Antibody variants against 40S ribosomal protein S15a

The target is 40S ribosomal protein S15a from Pentapetalae: MGRRILNEALSAIVNAERRGKSTVHLNPVSSVISSFLHIMKHRGYIKGFQVYDPHRVGRITVELHGRINNCKAITYRQDIKAKDIEAYKSRTLPTRQWGYVVITTPDGVLDHEEAIKRNVGGQVLGYFH

The starting antibody Fv, numbered sequentially along each chain: VH: QVQLVQSGAEVKKPGASVKVSCKASGYDITLYQMNWMRQAPGQGLEWMGWISGYFRGSKYADKFQGRVTFTLDTSISTAYMELSRLRSDDTAVYYCARFDHEGYVALDYWGQGTLVTVSS VL: DVVMTQSPLSLPVTLGQPASISCRSSQSLERTYGYNYLHWYLQKPGQSPQLLIYKASNRFSGVPDRFSGSGSGTDFTLKISRVEAEDVGVYYCMQTLGSPRTFGQGTKLEIK

The two are predicted to dock like this:
């Protein structure tokens, strides 16, 4: 649901980051985009984001600070069991110390660290590093 | 526009099974979880578990494990809850409710409830 | 299991006056990202529950602004600024952080 829209939002973020911009504007708003961004903010990869006019068209302004090398959505169905998350992370992220895999789970949208801690799997939404 | 319509009241004898349906309209049932709760007469709400077409799986609360089964028929946008080996303390109103795992992380829309009475 | 404890269990209120309901959880409901997975429901007489507040403080669509939620961690409060006749019913808090998902015992609000 909304994987194309998530992919377009993350691409816009990477493009803005590579051009040295301090902000990027996204539309439309979706709960999955907001959840992904919240994790990125929590992990220190963006400064923050603000959602405007959520009852109309809805826009998101993301505040950047140059810490994103890449962020990408997985646009195909990729199921993942809790026990397999560590292996998936190792082959997807460039190092064991940097980056996060973002997973939609029955308990909400989580990064791989929280999903492992809760012992819950789901579907991979994407990653950032 | 989101609406969950459940099947009608049932009267059952101890030891029987009951199957309650929950027909969804106004959204794609495969994109959300369906949760099941029950409420005994004069009592509070109790969570029984969920089924998801999205994650292709189910979870049952431990006390119902082995007695309850959730299924989906996505062709008619309908979820089912079947409870077997009924006892008198299974008398309750049974509810289905939609769960938005990517947004609210909450039960946002509920069915009207189905009274199941178990008596000898 | 996360135990949800509501207080009071019975709440008679005069029309037009404020009301306040407390909910406490046996474990913190705050997720790593700062969200609190605590929700408030109203079950009017003869009806199924309806969502009022999600994630501690956010009003669900169509819910009047006289309803507000607050709190974090283990302590949460639902407030009604001016009680109306249509607010009669049983209020439940619910947590969706842990498994099983659990409800408080309910608070019956009545007009006195």
């Amino acid at each position: 649901m909304g994987r194309r829209i998530l992919n377009e939002a993350l691409s816009a973020i990477v493009n803005a980051e590579r051009r040295g911009k301090s902000t990027v504007h996204l539309n439309p708003v979706s709960s999955v985009i907001s959840s992904f961004l919240h994790i990125m903010k929590h992990r220190g990869y963006i400064k923050g984001f603000q959602v405007y006019d959520p009852h109309r068209v809805g826009r998101i302004t993301v505040e950047l600070h140059g810490r994103i090398n890449n962020c990408k959505a997985i646009t195909y169905r990729q199921d993942i069991k809790a026990k397999d998350i560590e292996a998936y992370k190792s082959r997807t992220l460039p190092t064991r110390q940097w980056g996060y895999v973002v997973i939609t789970t029955p308990d909400g949208v989580l990064d791989h660290e929280e999903a492992i801690k809760r012992n819950v799997g789901g579907q991979v939404l994407g990653y950032f590093h | 526009q989101v609406q969950l319509v459940q099947s009608g009241a049932e009267v059952k004898k101890p030891g029987a099974s009951v199957k309650v349906s929950c027909k969804a309209s106004g959204y794609d049932i495969t994109l959300y979880q369906m949760n099941w709760m029950r409420q005994a007469p004069g009592q509070g709400l109790e969570w029984m578990g969920w089924i998801s077409g999205y994650f292709r799986g189910s979870k049952y609360a431990d006390k119902f494990q082995g007695r309850v089964t959730f299924t989906l028929d996505t062709s008619i946008s309908t979820a089912y809850m079947e409870l077997s080996r009924l006892r008198s303390d299974d008398t309750a109103v049974y509810y289905c409710a939609r769960f938005d795992h990517e947004g609210y992380v909450a039960l946002d829309y509920w069915g009207q409830g189905t009274l199941v009475t178990v008596s000898s | 299991d996360v135990v949800m404890t509501q207080s009071p269990l019975s709440l008679p209120v005069t029309l037009g006056q404020p009301a306040s309901i407390s909910c406490r959880s046996s474990q913190s409901l705050e997720r790593t990202y700062g969200y609190n997975y605590l929700h408030w429901y109203l079950q009017k007489p003869g009806q199924s529950p309806q969502l009022l507040i999600y994630k501690a403080s956010n009003r669900f669509s169509g819910v009047p602004d006289r309803f507000s939620g607050s709190g974090s961690g283990t302590d949460f409060t639902l407030k009604i600024s001016r009680v109306e006749a249509e607010d009669v019913g049983v209020y439940y808090c619910m947590q969706t952080l842990g498994s099983p998902r659990t409800f408080g015992q309910g608070t019956k609000l009545e007009i006195k």

Every structure and binding outcome here comes from computation, not measurement.

What happens when light Tyr35 to His and light Arg101 to Gly enter the starting design? Tyr35 rests against target His38, while Arg101 hydrogen-bonds to the target's Pro106 backbone and forms a salt bridge with its Asp107. Predicted binding is greatly reduced, so the start is retained. The mutant has no reliable modelled placement, though losing the arginine's polar anchor is a plausible cause.

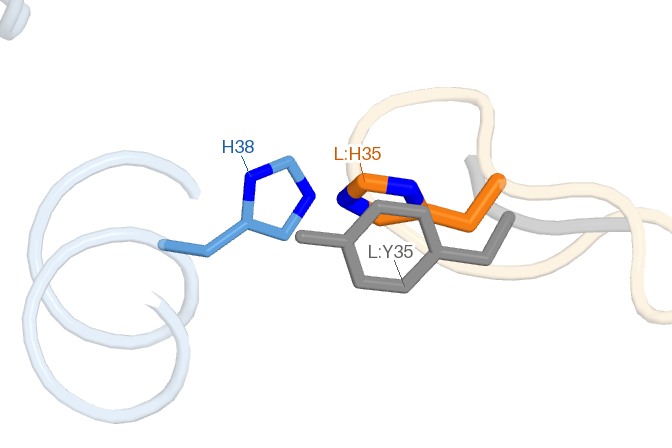
Light Tyr35 to His near target His38, overlaid on the earlier pose, with the old side chain gray, the new one orange and the target blue. Here and below, any dashes link polar atoms that lie close in one sampled model; some don't hold up in repeat predictions, and the text doesn't count them.

How does the start respond to heavy Glu102 to Ile with light Tyr35 to Leu? Glu102 hydrogen-bonds to target Thr104 and touches target Val109, and Tyr35 meets target His38. The pair is expected to enhance affinity and becomes the best design so far. Ile102 lies against target Ser31, Val32 and Val109 and keeps a backbone hydrogen bond to target Ser35, while Leu35 only grazes His38. Nonpolar contact with the valines may help, but neither substitution is tested alone.

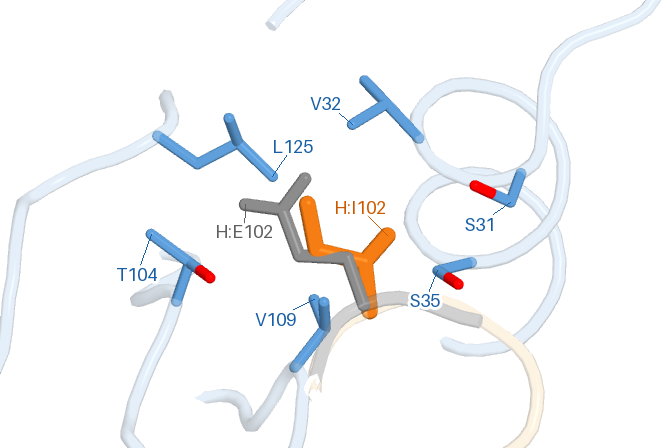
Heavy Glu102 to Ile among target Ser31, Val32, Ser35, Thr104 and Val109.

What follows from adding heavy Arg56 to Trp and heavy Val105 to Tyr? Arg56 sits against the like-charged target Arg77, and Val105 brushes target Asp107 and Gly108. Predicted binding falls sharply, and both are dropped. No dependable complex emerges, perhaps because one or both rings lack room.

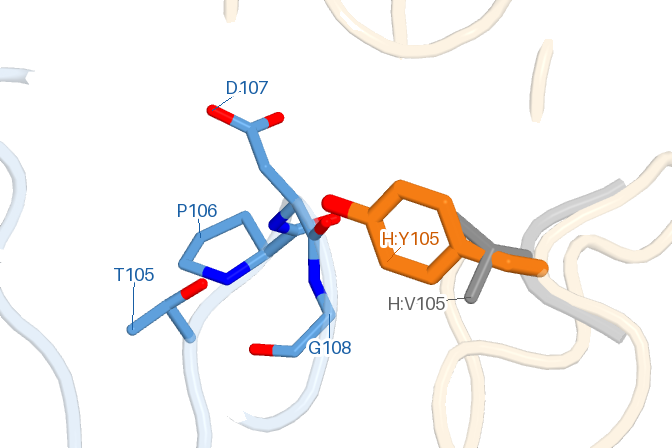
Heavy Val105 to Tyr, overlaid on the earlier pose, beside target Thr105, Pro106, Asp107 and Gly108.

Does heavy Ile102 to Glu with light Thr32 to Val make a difference? Ile102 contacts target Ser31, Val32 and Val109, while Thr32 touches target His42 and hydrogen-bonds to target Glu114. Predicted binding is essentially unchanged, and the best design so far stands. Glu102 regains its bond to target Thr104, and Val32 touches only His42. Glutamate's polar contact may be a fair trade for isoleucine's packing, which cautions against crediting the earlier gain to isoleucine alone.

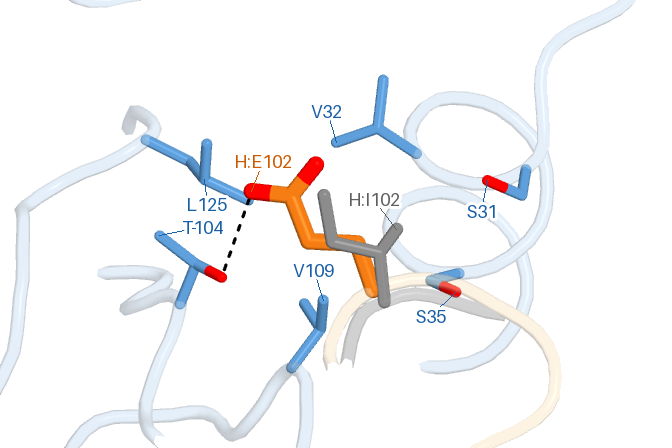
Heavy Ile102 to Glu among target Ser31, Val32, Ser35, Thr104 and Val109.

What do light Arg31 to Asp and light Gly98 to Arg do together? Arg31 touches target Leu110 and pairs with target Glu114, but also lies near the positive target Arg118. Gly98 has no lasting target contact. Predicted binding is improved, making this the best design so far. Asp31 forms a salt bridge with Arg118, light Tyr33 gains contact with Glu114, and Arg98 finds no steady partner. Turning charge repulsion into attraction is the likeliest explanation.

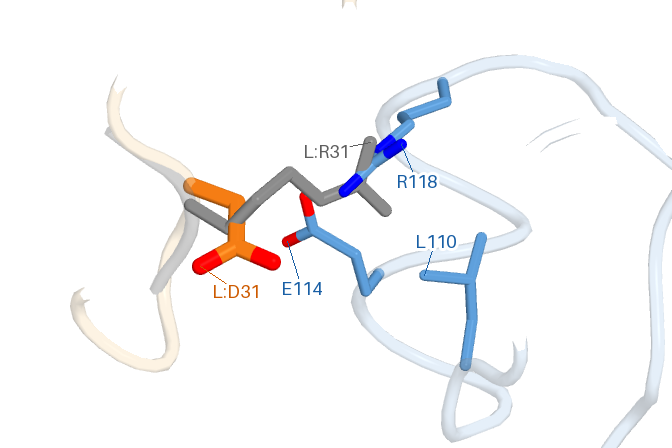
Light Arg31 to Asp with target Leu110, Glu114 and Arg118.

How does that design fare with heavy Phe55 to Trp and light Thr32 to Met? Phe55 nestles against target Thr104, Thr105, Pro106, Gly122 and Gln123, and Thr32 hydrogen-bonds to target Glu114. This mutant is expected to reduce affinity greatly and is set aside. Its position on the target is uncertain. Tryptophan may be too large for the site, and methionine cannot replace threonine's hydroxyl.

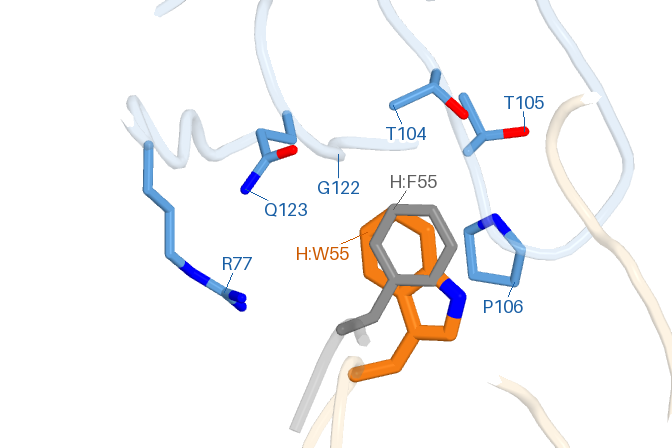
Heavy Phe55 to Trp with target Arg77, Thr104, Thr105, Pro106, Gly122 and Gln123.

What is the effect of light Asp31 to Arg with light Thr96 to Ser? Asp31 pairs with target Arg118, whereas Thr96 makes no persistent target contact. Predicted binding is reduced, so neither is kept. Arg31 pairs with target Glu114 again and Ser96 stays unengaged, while light Tyr33 loses contact with target Leu110 and the target Asp111 backbone. Since light Arg98 is still present, the result supports Asp31 as the likelier source of the previous gain.

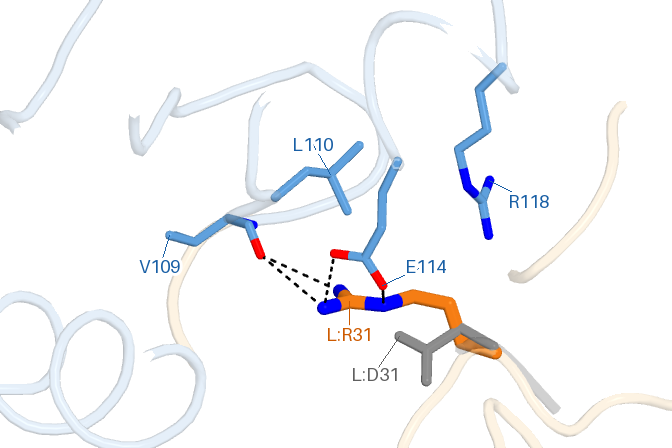
Light Asp31 to Arg with target Val109, Leu110, Glu114 and Arg118.

Where do heavy Leu31 to Phe and light Leu97 to Glu lead? The leucines lightly touch target Met1 and Arg118, respectively. Expected affinity drops, and both leucines stay. Phe31 has no steady partner. Glu97 makes a salt bridge with Arg118, but light Arg101 loses its own with target Asp107, and heavy His101 leaves target Pro106. These losses may outweigh the new charge pair.

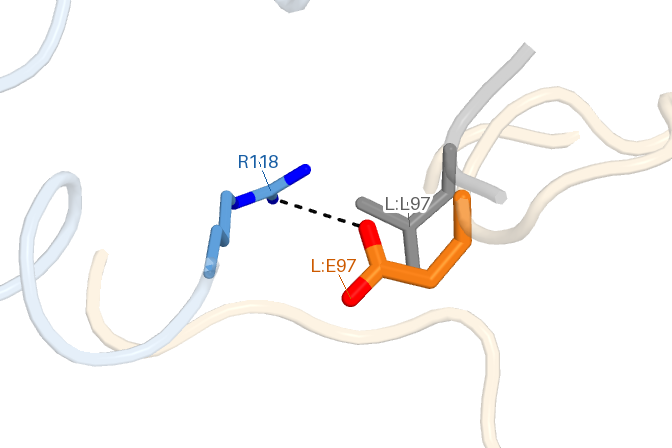
Light Leu97 to Glu beside target Arg118.

What about heavy Tyr54 to Leu with heavy Gly103 to Ser? The tyrosine side chain touches target Met1 and Thr104 and hydrogen-bonds to target Arg3 and Gln123, while Gly103 skims target Ser31. Predicted binding holds about level, and the mutant is not adopted. Leu54 keeps only the backbone bonds to target Arg77 and Gln123. However, Ser103 hydrogen-bonds to Ser31 and heavy Arg56 pairs with target Asp79, which may compensate.

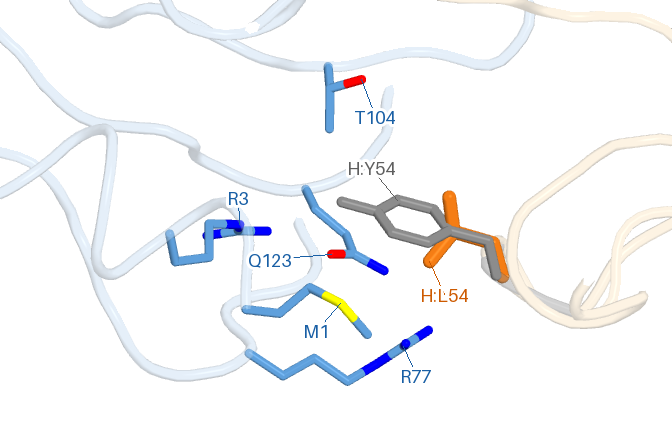
Heavy Tyr54 to Leu with target Met1, Arg3, Arg77, Thr104 and Gln123.

How do heavy Ile102 to Tyr and light Thr32 to Lys compare with the best design so far? Ile102 lies on target Ser31, Val32 and Val109, and Thr32 bonds to target Glu114. The substitutions are expected to reduce affinity and are discarded. Tyr102 reaches target Met1 but leaves Ser31 and Val109, while Lys32 loses the Glu114 bond and sits near target Arg43. Poorer fit, charge repulsion or both could be responsible.

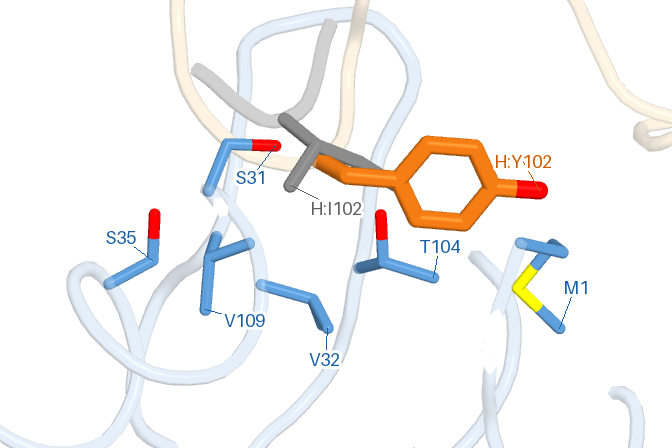
Heavy Ile102 to Tyr among target Met1, Ser31, Val32, Ser35, Thr104 and Val109.

What comes of light Leu35 to Ile with light Arg101 to Gly? Leu35 contacts target His38, and Arg101 holds target Asp107 and the target Pro106 backbone. Predicted binding is reduced, and neither carries forward. Ile35 scarcely reaches His38, Gly101 makes no steady contact, and heavy Gln33 also loses its hydrogen bond to Pro106. A looser hold on this target loop probably contributes.

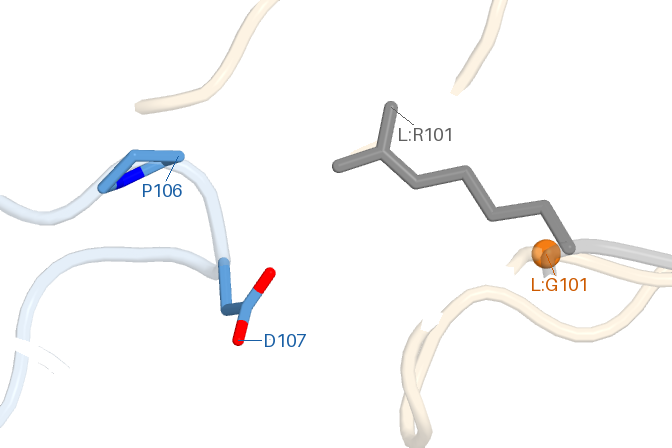
Light Arg101 to Gly beside target Pro106 and Asp107.

What happens with heavy Arg56 to His and light Tyr33 to Arg? Arg56 adjoins target Arg77, while Tyr33 lies among target His38, Ile39, His42, Leu110 and Glu114 and hydrogen-bonds to target Asp111. Expected affinity is about the same, so the best design so far remains. His56 hydrogen-bonds to Arg77. Arg33 keeps His42 and bonds to the target Val109 backbone, but sheds most of tyrosine's contacts and approaches target Arg118. Relief of repulsion at Arg77 may offset those costs.

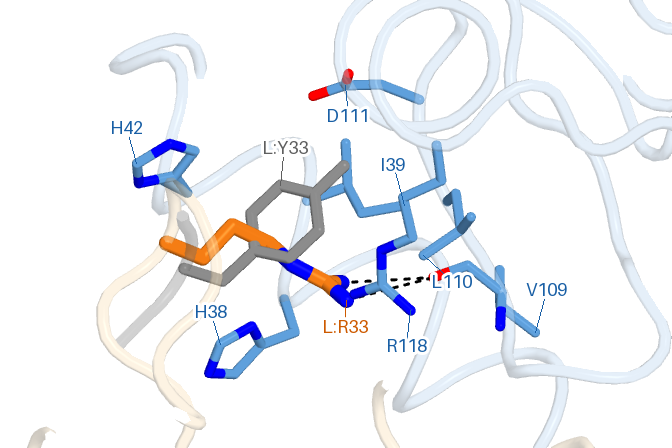
Light Tyr33 to Arg with target His38, Ile39, His42, Val109, Leu110, Asp111 and Arg118.

How does the design respond to heavy Phe55 to Ala with light Arg101 to Pro? Phe55 covers the target from Thr104 to Pro106, and Arg101 engages target Pro106 and Asp107. A large fall in predicted binding rules the pair out. The complex cannot be modelled with confidence, possibly because two supports for the same target loop disappear at once.

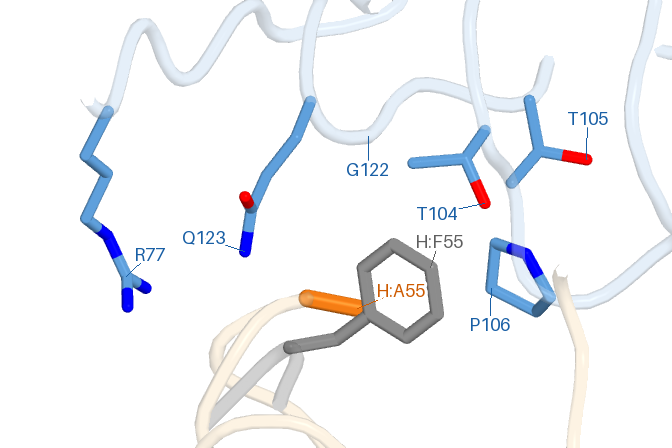
Heavy Phe55 to Ala with target Arg77, Thr104, Thr105, Pro106, Gly122 and Gln123.

What do heavy Gly103 to Asp and light Leu35 to Tyr bring? Gly103 just reaches target Ser31, and Leu35 leans on target His38. Predicted binding is roughly unchanged, and neither is taken up. Asp103 rests against Ser31, while Tyr35 both touches and hydrogen-bonds to His38. The contacts do not explain why these additions yield no gain.

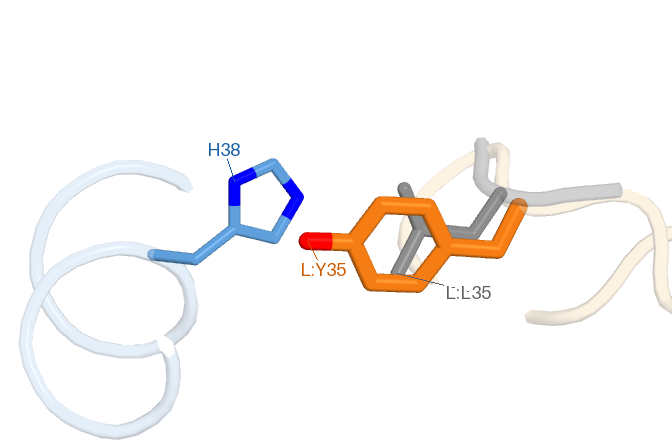
Light Leu35 to Tyr beside target His38.

What results from heavy Tyr54 to Ser with heavy Arg56 to Tyr? The Tyr54 side chain engages target Met1, Arg3, Thr104 and Gln123, and Arg56 meets target Arg77. The pair is expected to reduce affinity and is left behind. Ser54 retains only backbone bonds, and Tyr56 makes faint contact with target Arg77 and Asp79. Nothing appears to replace the ring lost from position 54.

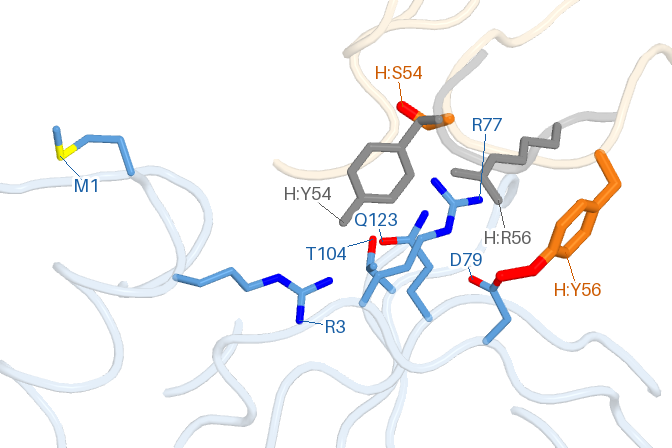
Heavy Tyr54 to Ser and heavy Arg56 to Tyr with target Met1, Arg3, Arg77, Asp79, Thr104 and Gln123.

And if heavy Tyr54 to Leu accompanies heavy Arg56 to Tyr, starting from those same contacts? Predicted binding is reduced relative to the best design so far, which stays in place. Leu54 keeps the backbone bonds and touches target Gln123, and Tyr56 lies against target Arg77. Because Leu54 is tolerated alongside heavy Ser103 and Arg56, the cost may come from Tyr56 or from the absence of their compensating contacts.

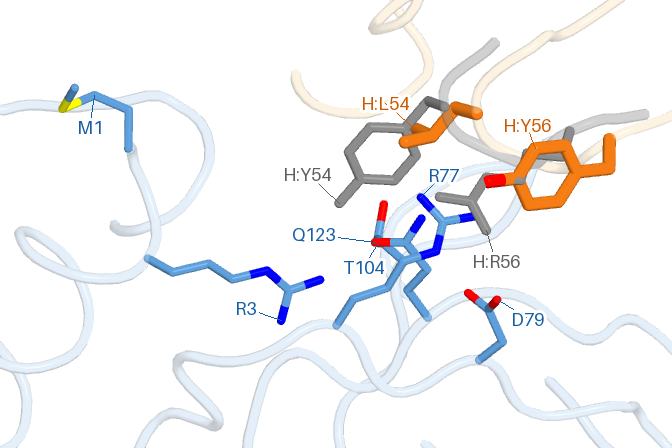
Heavy Tyr54 to Leu and heavy Arg56 to Tyr with target Met1, Arg3, Arg77, Asp79, Thr104 and Gln123.

How do heavy Gln33 to Trp and heavy Gly103 to Ile fare? Gln33 hydrogen-bonds to the target Pro106 backbone, and Gly103 grazes target Ser31. Expected affinity falls steeply, and the mutant is rejected. No trustworthy binding arrangement is found, so crowding and loss of the glutamine's bond are only possible explanations.

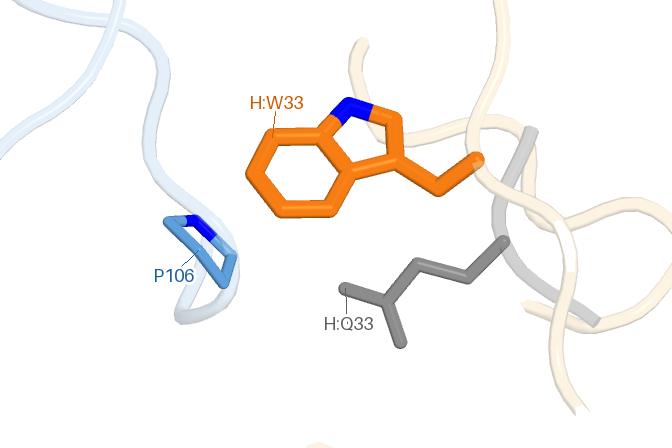
Heavy Gln33 to Trp beside target Pro106.

The best design overall carries heavy Glu102 to Ile, light Arg31 to Asp, light Tyr35 to Leu and light Gly98 to Arg. Its interface is modelled with confidence, and its predicted binding is greatly improved over the start.

Its sequence is: VH: QVQLVQSGAEVKKPGASVKVSCKASGYDITLYQMNWMRQAPGQGLEWMGWISGYFRGSKYADKFQGRVTFTLDTSISTAYMELSRLRSDDTAVYYCARFDHIGYVALDYWGQGTLVTVSS VL: DVVMTQSPLSLPVTLGQPASISCRSSQSLEDTYGLNYLHWYLQKPGQSPQLLIYKASNRFSGVPDRFSGSGSGTDFTLKISRVEAEDVGVYYCMQTLRSPRTFGQGTKLEIK

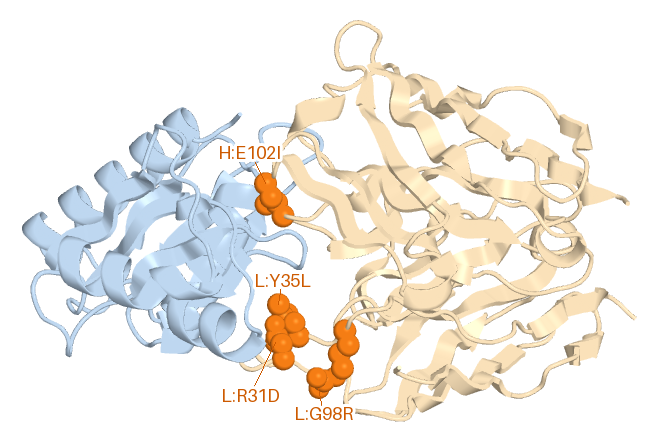
The whole final complex, with the target pale blue, the binder pale orange and the side chains that differ from the start as orange spheres.

The predictions favor a binder that surrounds the target's Pro106 and Asp107 loop. Heavy Trp50, Phe55 and His101 supply rings for packing, heavy Gln33 donates a hydrogen bond, and light Arg101 supplies a positive charge. They also favor an acidic residue at light 31, facing target Arg118.

Other positions appear more flexible. Heavy 102 takes isoleucine against the target's valines, with glutamate a workable alternative, and light 35 accepts leucine or tyrosine beside target His38. Tyrosines at heavy 54 and light 33 combine packing with hydrogen bonds, and their replacement leaves predicted binding level only where new contacts appear elsewhere. Small side chains suit light 32 and heavy 103.

With the caution that every substitution comes paired with another, the predictions argue against removing light Arg101, enlarging or shrinking heavy Phe55, placing positive charge at light 31 or 32, and introducing bulky aromatic residues at heavy 33, 56, 102 or 105.